# Side-chain substitutions in an antibody Fv against the bacterial nucleoid-associated protein UY92_C0014G0096

Target, nucleoid-associated protein UY92_C0014G0096: MFNKLKQFKDLRDQAKELQSKLAEETVTVKTAGDKVILTLDGNLTLTALAIDDDLLSPDKKTKLQEAIKEAHADALKKIQRIMAMKMKEMGGLPNIPGLS

Starting antibody Fv, heavy and light chains: VH: QVQLQQSDAELVKPGASVKISCKASGYTFRDNFMHWAKQKPEQGLEWIGYIITDVGYTKYNEKFKGKATLTADKSSSTAYMQLNSLTSEDSAVYFCKRNRIGHWGQGTTLTVSS VL: DIQMTQSPASLSVSVGETVTITCRASENIGNELAWYQQKQGKSPQLLVYAADILKDGVPSRFSGSGSGTQYSLKINSLQSEDFGSYYCQHQGIDHYTFGGGTRLEIK

Folding the sequences together gives this model.
């Protein structure tokens, strides 16, 4: 019982450390010919979304939606690289007993 | 280690312009925010604006539009804030800060004196 | 434009006391709020972000709470190193408005 409590505490401490390291990082992507600029932080918070006025009319709705979807997907790929780098700096992934 | 090193204190006359620098190290400079804030002892902290470095997108507090201009130079990992048409109301400490949740520079004291 | 009203403007308290500082937004800010500590002559330091998430390395005697338009920073069992100024900040997508600040002084 005490060994399992220590393992849970160690995992939670590692997750908080990773969350803290990721909170300071950002990725920015551009889509729709630089008319959409989107920024996510390392904990997946949207921190900037700039939209060119050319995309703010009813006939551009689908193009804008697709540009945001693409930018978000691209930002997630870049965040995966940052997460992997931060985990490597910490000596690897958190080890979760019974889940690995 | 992330570090933001700001330029030295400035003593200037009313009507002049000044350019404050913020040199970054310890992280990848491009596509990060550089925020700027003003602090007067009696009035606390005010957000001036940010630049997303490399991309060059800027957002300003309306109060500082026309007063402040934010730029960045990727090759030197340095962000800049230019303040124009200085008055005594611009005397303050100015800080740079990386991202929403990140390190602060040490501050640059600007004194505008006649 | 969102207004942030922080209170009190100053407090005079003793080591060991519990302190609560409040910040009121002019509209719902969806927990997009940070708390900073600033010691004399130093840069601000982040304590809390997203209303209630403690920055790694900040002592557990600090806690943030609130939702909607009302937010608080609580300091339990005040220590001598906690004296200084405290600021809230709304961290919205296009707005980064500071509260007026709270000076916390030793009694």
């Amino acid at each position: 019982m005490f060994n399992k409590l220590k393992q849970f505490k160690d995992l939670r401490d590692q997750a908080k450390e990773l969350q803290s390291k990721l909170a300071e990082e950002t990725v920015t992507v551009k889509t729709a010919g630089d008319k959409v600029i989107l920024t996510l932080d390392g904990n997946l918070t949207l921190t900037a979304l700039a939209i060119d006025d050319d995309l703010l009319s009813p006939d551009k709705k689908t193009k804008l939606q697709e540009a945001i979807k693409e930018a978000h997907a691209d930002a997630l790929k870049k965040i995966q690289r940052i997460m992997a780098m931060k985990m490597k700096e910490m000596g690897g992934l958190p080890n979760i007993p019974g889940l690995s | 280690q992330v570090q933001l090193q700001q330029s030295d204190a400035e003593l200037v006359k009313p009507g002049a312009s000044v350019k404050i620098s913020c040199k970054a190290s310890g992280y990848t400079f491009r596509d990060n925010f550089m925020h700027w804030a003003k602090q007067k002892p009696e009035q606390g902290l005010e957000w001036i604006g940010y630049i997303i470095t490399d991309v060059g997108y800027t957002k300003y507090n309306e109060k500082f539009k026309g007063k402040a201009t934010l730029t960045a130079d990727k090759s030197s990992s340095t962000a800049y804030m230019q303040l124009n048409s200085l008055t005594s109301e611009d005397s303050a400490v100015y800080f740079c800060k990386r991202n929403r949740i990140g390190h602060w520079g040490q501050g640059t004291t600007l004194t505008v004196s006649s | 434009d969102i207004q942030m009203t922080q209170s009190p403007a100053s407090l005079s308290v003793s080591v060991g006391e519990t302190v609560t500082i409040t910040c009121r937004a002019s509209e719902n800010i969806g927990n997009e709020l940070a708390w900073y500590q600033q010691k004399q002559g130093k840069s601000p330091q982040l304590l809390v972000y997203a209303a209630d998430i403690l920055k790694d390395g900040v002592p557990s005697r600090f806690s943030g709470s609130g939702s909607g338009t009302q937010y608080s920073l609580k300091i339990n069992s005040l220590q001598s190193e906690d004296f200084g100024s405290y600021y809230c900040q709304h961290q919205g997508i296009d707005h980064y408005t500071f509260g007026g600040g709270t000076r916390l002084e030793i009694k």

Every structure and every binding effect described here is computed, not measured at the bench. Residues are numbered sequentially along each chain.

## The heavy-chain loops over the target's strands

The first step makes four heavy-chain substitutions in the starting design, F33R/V55M/R98N/R100Y. In CDR-H1, F33 lies against the target's T26, T39, T47 and A48. In CDR-H2, V55 covers K30 and I37 of the target. In CDR-H3, R98 forms a salt bridge with the target's E25, and R100 rests on its T47. Binding with F33R/V55M/R98N/R100Y is predicted to worsen by a large margin, so the starting design remains the current lead. The model does not settle on a trustworthy placement for this variant, and its new contacts cannot be described. One plausible contributor is the loss of the positive charge that R98 holds against E25, but four changes arrive together and their shares cannot be separated.

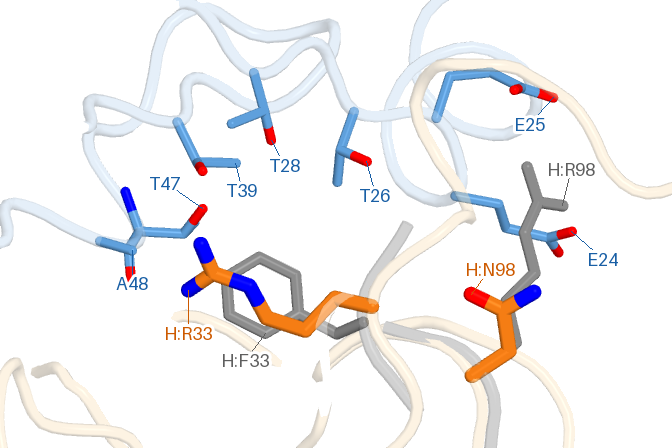
Close-up of heavy-chain F33R and R98N laid onto the earlier design's pose, with the old side chains in gray, the new ones in orange and target residues, including E25, T39 and A48, in blue. Here and below, any dashes link polar atoms that lie close in one sampled model; the discussion ignores those that don't recur across predictions.

The next step makes one heavy-chain substitution, R98Y, at the same CDR-H3 arginine that pairs with the target's E25. Put simply, R98Y is predicted to make this binder stick to the target less tightly, and the current lead is unchanged. The pose is again too uncertain for the contacts of Y98 to be read. The likely reason is charge: tyrosine is neutral and cannot replace a salt bridge to a glutamate.

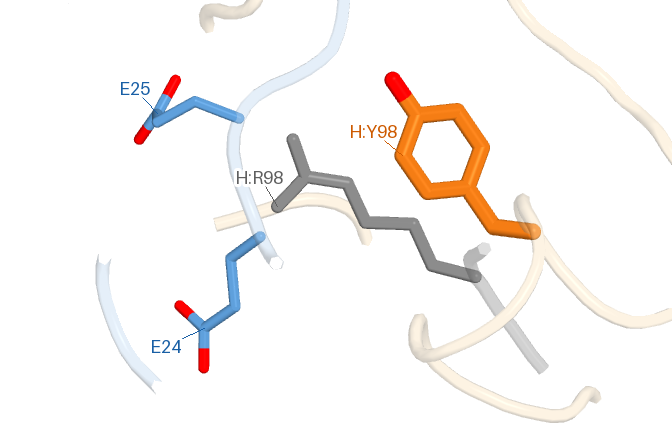
Close-up of heavy-chain R98Y with target residues E24 and E25.

Another step combines F33L/Y57V/R100F/I101V, all in the heavy chain. F33 and R100 have the contacts already given. Y57, in CDR-H2, packs against the target's I37 and A50, and I101, in CDR-H3, sits on its A23. With the current lead as the baseline, F33L/Y57V/R100F/I101V lowers predicted affinity for the target by a large margin, and none of the four is kept. No reliable pose emerges, so there are no new contacts to compare. Valine is much smaller than tyrosine, and lost cover over I37 and A50 may play a part, though the combination does not show which change matters.

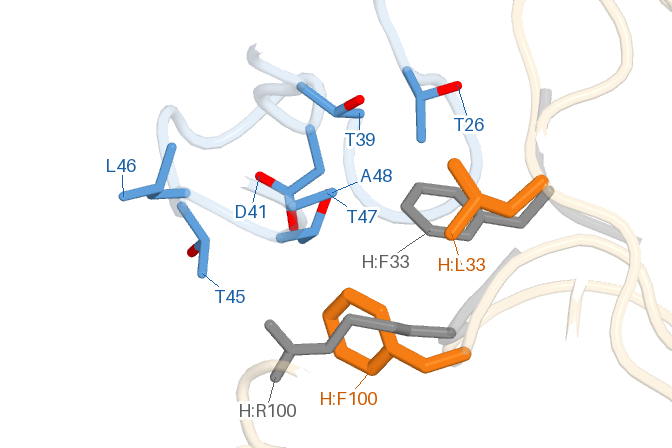
Close-up of heavy-chain F33L and R100F laid onto the earlier design's pose, with target residues including T39, T47 and A48.

## Position 33 of CDR-H1 and position 53 of CDR-H2

Here F33L is made alone in the heavy chain, replacing the phenylalanine that touches the target's T26, T39, T47 and A48. Binding with F33L is predicted to improve, and L33 is carried forward in a new current lead. The leucine itself touches less, keeping only T39. Around it, however, the side chain of heavy-chain R98 gains a hydrogen bond to the backbone of the target's E24, heavy-chain N99 gains one to T26, and the backbone of light-chain D56 gains one to S20. The smaller side chain may let the binder settle closer to these polar partners.

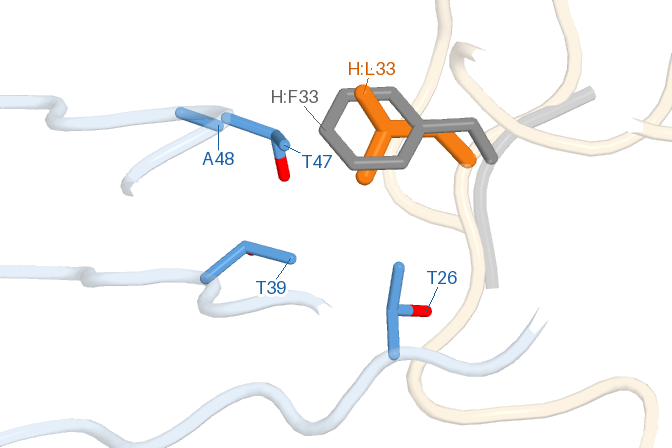
Close-up of heavy-chain F33L with target residues T26, T39, T47 and A48.

The following step is heavy-chain T53A, in CDR-H2, where T53 has no steady contact with the target. Put simply, T53A is predicted to make this binder stick to the target more tightly, and A53 joins L33 in the current lead. A53 makes no steady contact either, so any benefit has to be indirect. Nearby, heavy-chain D54 gains a salt bridge with the target's K30, and the backbone of D31 gains a hydrogen bond to T28, while R98 loses its bond to the backbone of E24. The new pairing of opposite charges at K30 is the most plausible source of the gain.

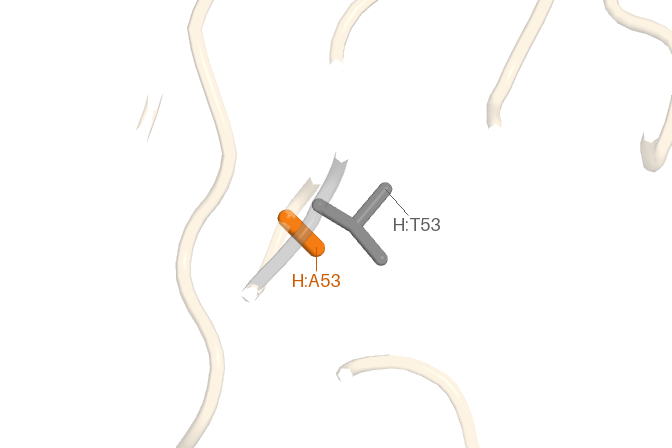
Close-up of heavy-chain T53A, with no target residue close enough to be drawn.

## The acidic residues E24 and E25, and the neighboring A23

This step joins heavy-chain D31T/R98Y/H103K with light-chain K55V. The backbone of D31 hydrogen-bonds to the target's T26 and T28. R98 pairs with E25, H103 only grazes E24, and light-chain K55, in CDR-L2, lies along E24 and forms a salt bridge with it. With the current lead as the baseline, D31T/R98Y/H103K with light-chain K55V lowers predicted affinity for the target by a large margin, and the lead stands. T31 keeps only the backbone bond to T26, Y98 has a marginal contact with E24, and neither K103 nor V55 has a steady partner. Heavy-chain D54 also loses K30, and N99 loses its hydrogen bond to T26 and its packing there. Two salt bridges to target glutamates vanish with the residues that made them, which fits the result without dividing the blame.

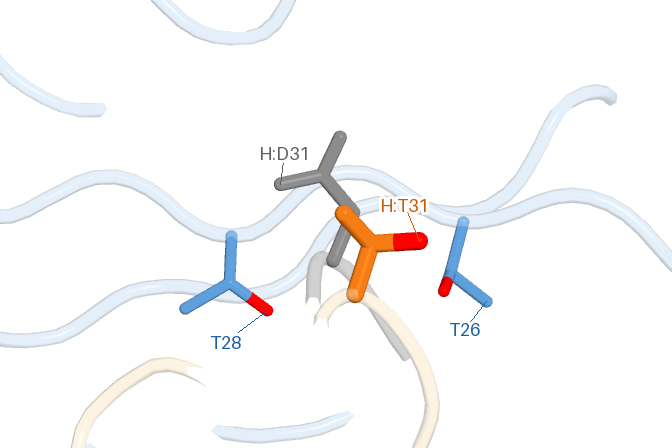
Close-up of heavy-chain D31T with target residues T26 and T28.

Next come heavy-chain L33M/Y57I/I101K and light-chain Y49N. L33 packs on the target's T39, Y57 on I37 and A50, and both I101 and light-chain Y49, a framework residue, on A23. Binding with L33M/Y57I/I101K and light-chain Y49N is predicted to worsen by a large margin, and the current lead is retained. The variant has no dependable pose. Replacing two side chains that pack on A23 with a charged lysine and a polar asparagine may be poorly suited to that small apolar residue, but the step isolates neither.

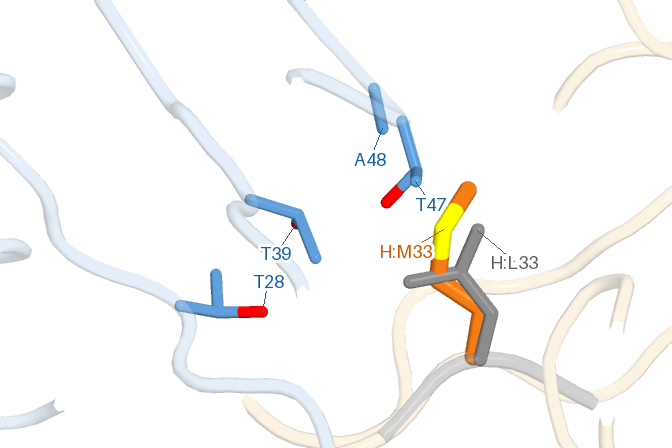
Close-up of heavy-chain L33M laid onto the earlier design's pose, with target residues T28, T39, T47 and A48.

Heavy-chain I101L then tests the A23 contact with a single substitution. Put simply, I101L is predicted to make this binder stick to the target less tightly, so I101 stays. L101 still packs on A23, and the only other recorded difference is that light-chain D56 no longer sits close to the like-charged E17, which should not hurt. The contacts therefore do not explain the loss. Leucine has the same size as isoleucine but a different shape, and the fit may be sensitive to that.

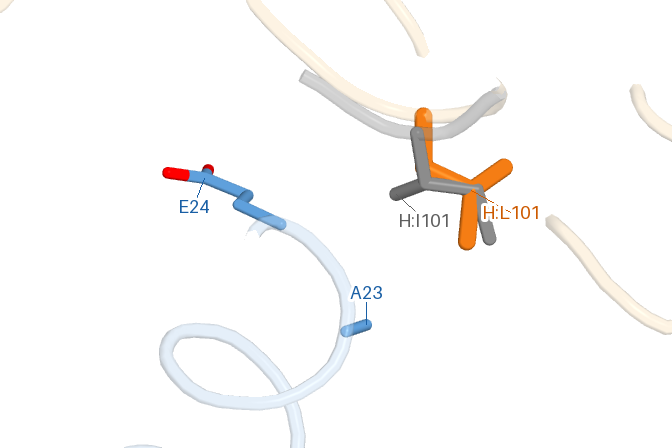
Close-up of heavy-chain I101L with target residues A23 and E24.

## Light-chain CDR-L3 and the center of the heavy-chain surface

The light-chain substitution I93L changes a CDR-L3 residue that packs on the target's L46, T47 and A48. With the current lead as the baseline, I93L keeps predicted affinity for the target at about the same level, and it is not carried forward. L93 packs on the same three residues. Both side chains are apolar and equal in size, which is consistent with so little change.

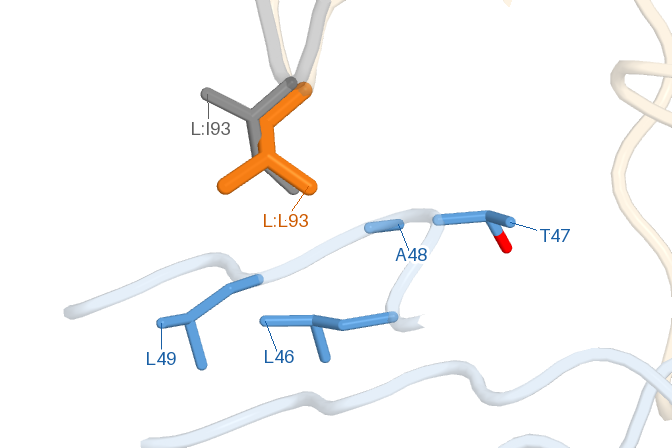
Close-up of light-chain I93L with target residues L46, T47, A48 and L49.

Heavy-chain L33F returns position 33 to the starting residue, now within the current lead, where L33 packs on the target's T39. Binding with L33F is predicted to worsen by a large margin, and L33 is retained. F33 touches both T39 and A48, yet the whole pose shifts and light-chain D56 loses its packing on E17. More contact at this one position does not compensate; the bulkier ring probably disturbs the surrounding fit.

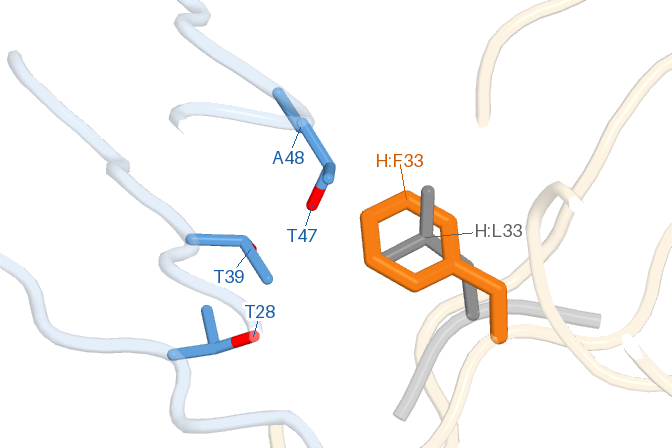
Close-up of heavy-chain L33F with target residues T28, T39, T47 and A48.

A further step combines heavy-chain I52L/Y57F/N99T with light-chain I93P. I52, in CDR-H2, packs on the target's T28, Y57 on I37 and A50, and light-chain I93 on L46, T47 and A48. N99, in CDR-H3, packs on T26, and its side chain hydrogen-bonds both to T26 and to the backbone of E24. Put simply, I52L/Y57F/N99T with light-chain I93P is predicted to make this binder stick to the target far less tightly, and the lead does not change. No clear pose is available. Threonine is shorter than asparagine and may not sustain both hydrogen bonds, but the other three changes could matter as much.

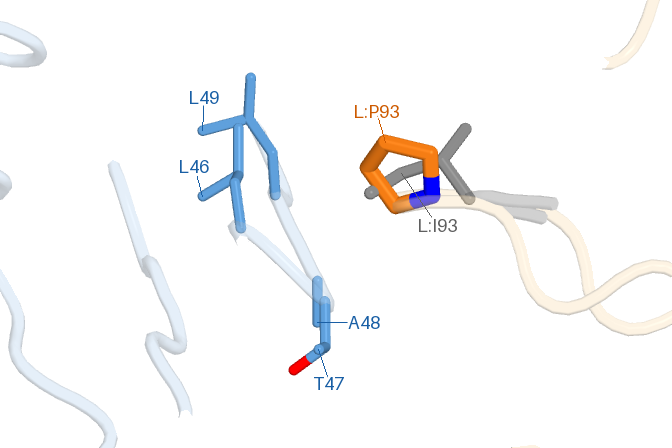
Close-up of light-chain I93P with target residues L46, T47, A48 and L49.

## CDR-H1 and CDR-H2 around T26, T28 and K30

Heavy-chain N32L alters a CDR-H1 residue with only marginal contact to the target's E24 and T26. With the current lead as the baseline, N32L lowers predicted affinity for the target by a large margin, and N32 is kept. L32 has no steady contact. Heavy-chain Y50 gains packing on A48, R98 gains a hydrogen bond to the backbone of E24, and R100 gains one to T45. Against this, R98 loses its salt bridge with E25, the D31 backbone loses T28, and N99 loses its hydrogen bond to T26. An apolar leucine is probably a poor neighbor for the polar E24 and T26.

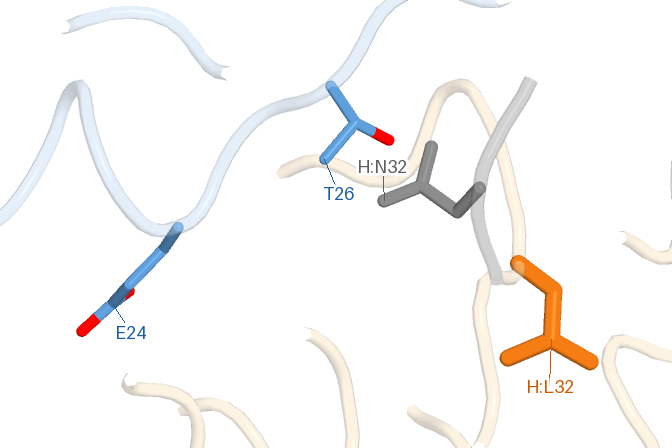
Close-up of heavy-chain N32L with target residues E24 and T26.

Heavy-chain D54N changes the CDR-H2 aspartate that forms a salt bridge with the target's K30. Binding with D54N is predicted to worsen, and D54 remains in the lead. N54 only brushes T28. The two side chains are nearly the same size, so the missing negative charge opposite K30 is the likely cause.

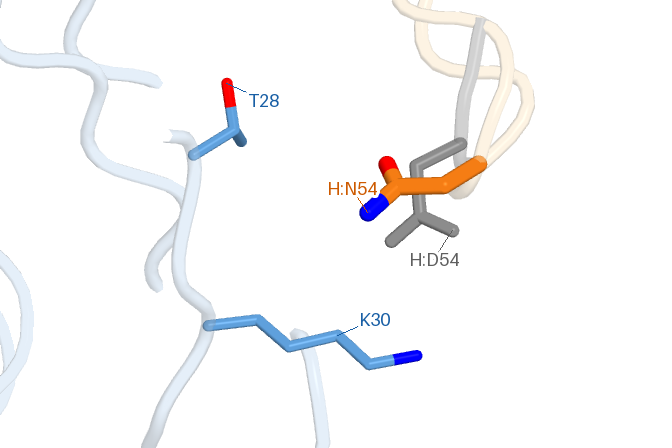
Close-up of heavy-chain D54N with target residues T28 and K30.

Heavy-chain D31T now stands alone, at the CDR-H1 position whose backbone hydrogen-bonds to the target's T26 and T28. Put simply, D31T is predicted to make this binder stick to the target less tightly, and D31 is kept. T31 retains the backbone bond to T28 but not the one to T26, while R98 gains a bond to the backbone of E24. The lost bond fits the result, although the contacts do not show why threonine should cost it.

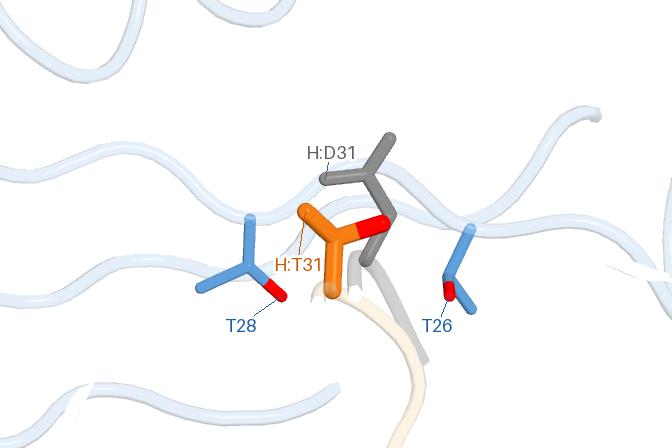
Close-up of heavy-chain D31T with target residues T26 and T28.

The next combination is heavy-chain R30T/D54E/V55A with light-chain I93L. R30, in CDR-H1, has no steady target contact. D54 pairs with the target's K30, V55 packs on K30 and I37, and light-chain I93 packs on L46, T47 and A48. With the current lead as the baseline, R30T/D54E/V55A with light-chain I93L raises predicted affinity for the target, and all four are carried forward. T30 grazes T28, E54 keeps the salt bridge and also packs on K30, A55 keeps only I37, and L93 keeps T47 and A48. Elsewhere, heavy-chain D31 gains packing on V27 and a salt bridge with K78, and L33 regains A48. The longer glutamate, with its charge unchanged, may cover K30 better, but the gain belongs to the set.

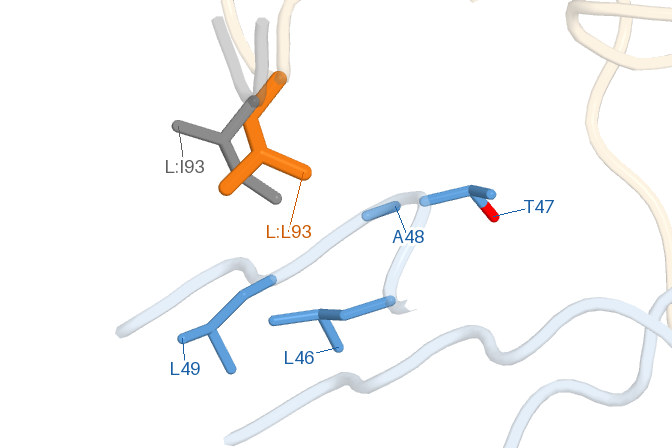
Close-up of light-chain I93L with target residues L46, T47, A48 and L49.

This last lead is the best design overall. It carries heavy-chain R30T/F33L/T53A/D54E/V55A and light-chain I93L, and its predicted binding is far better than that of the starting design, with moderate confidence in the modelled interface.

Final antibody Fv, heavy and light chains: VH: QVQLQQSDAELVKPGASVKISCKASGYTFTDNLMHWAKQKPEQGLEWIGYIIAEAGYTKYNEKFKGKATLTADKSSSTAYMQLNSLTSEDSAVYFCKRNRIGHWGQGTTLTVSS VL: DIQMTQSPASLSVSVGETVTITCRASENIGNELAWYQQKQGKSPQLLVYAADILKDGVPSRFSGSGSGTQYSLKINSLQSEDFGSYYCQHQGLDHYTFGGGTRLEIK

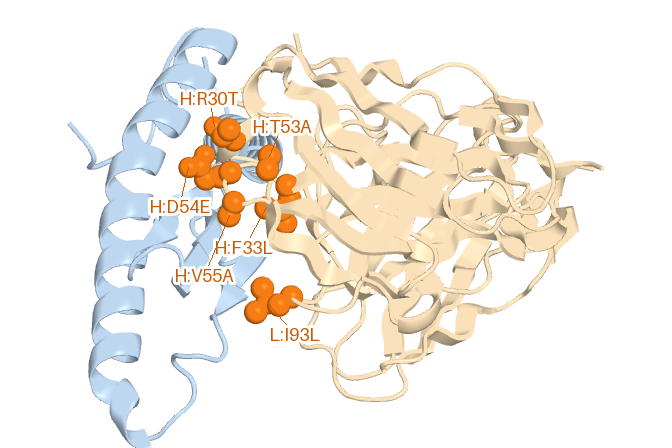
The whole final complex, with the target in pale blue, the binder in pale orange and the side chains that differ from the start as orange spheres.

## What this target wants from a binder

The predictions favor matching the target's charges. E25 calls for a positive side chain at heavy-chain 98, where arginine outperforms tyrosine. Light-chain K55 plays a similar part at E24, though its replacement was tried only in a group. K30 calls for a negative side chain at heavy-chain 54: asparagine does worse than aspartate, and glutamate appears in the best design. Heavy-chain D31 is also worth keeping, since threonine costs predicted affinity there.

Between these charges, the target favors well-fitted side chains over large ones. At heavy-chain 33, leucine beats phenylalanine in both directions of the exchange. At heavy-chain 101, isoleucine is preferred to leucine, while light-chain 93 accepts either. Heavy-chain N32 should stay polar, as leucine is strongly disfavored. Heavy-chain Y57 and N99 make useful contacts, but their replacements failed only within groups, so keeping them is a cautious choice.

What the predictions advise against is neutralizing the partners of E25 or K30, placing a bulky ring at heavy-chain 33, and judging a substitution only by the contacts of its own side chain.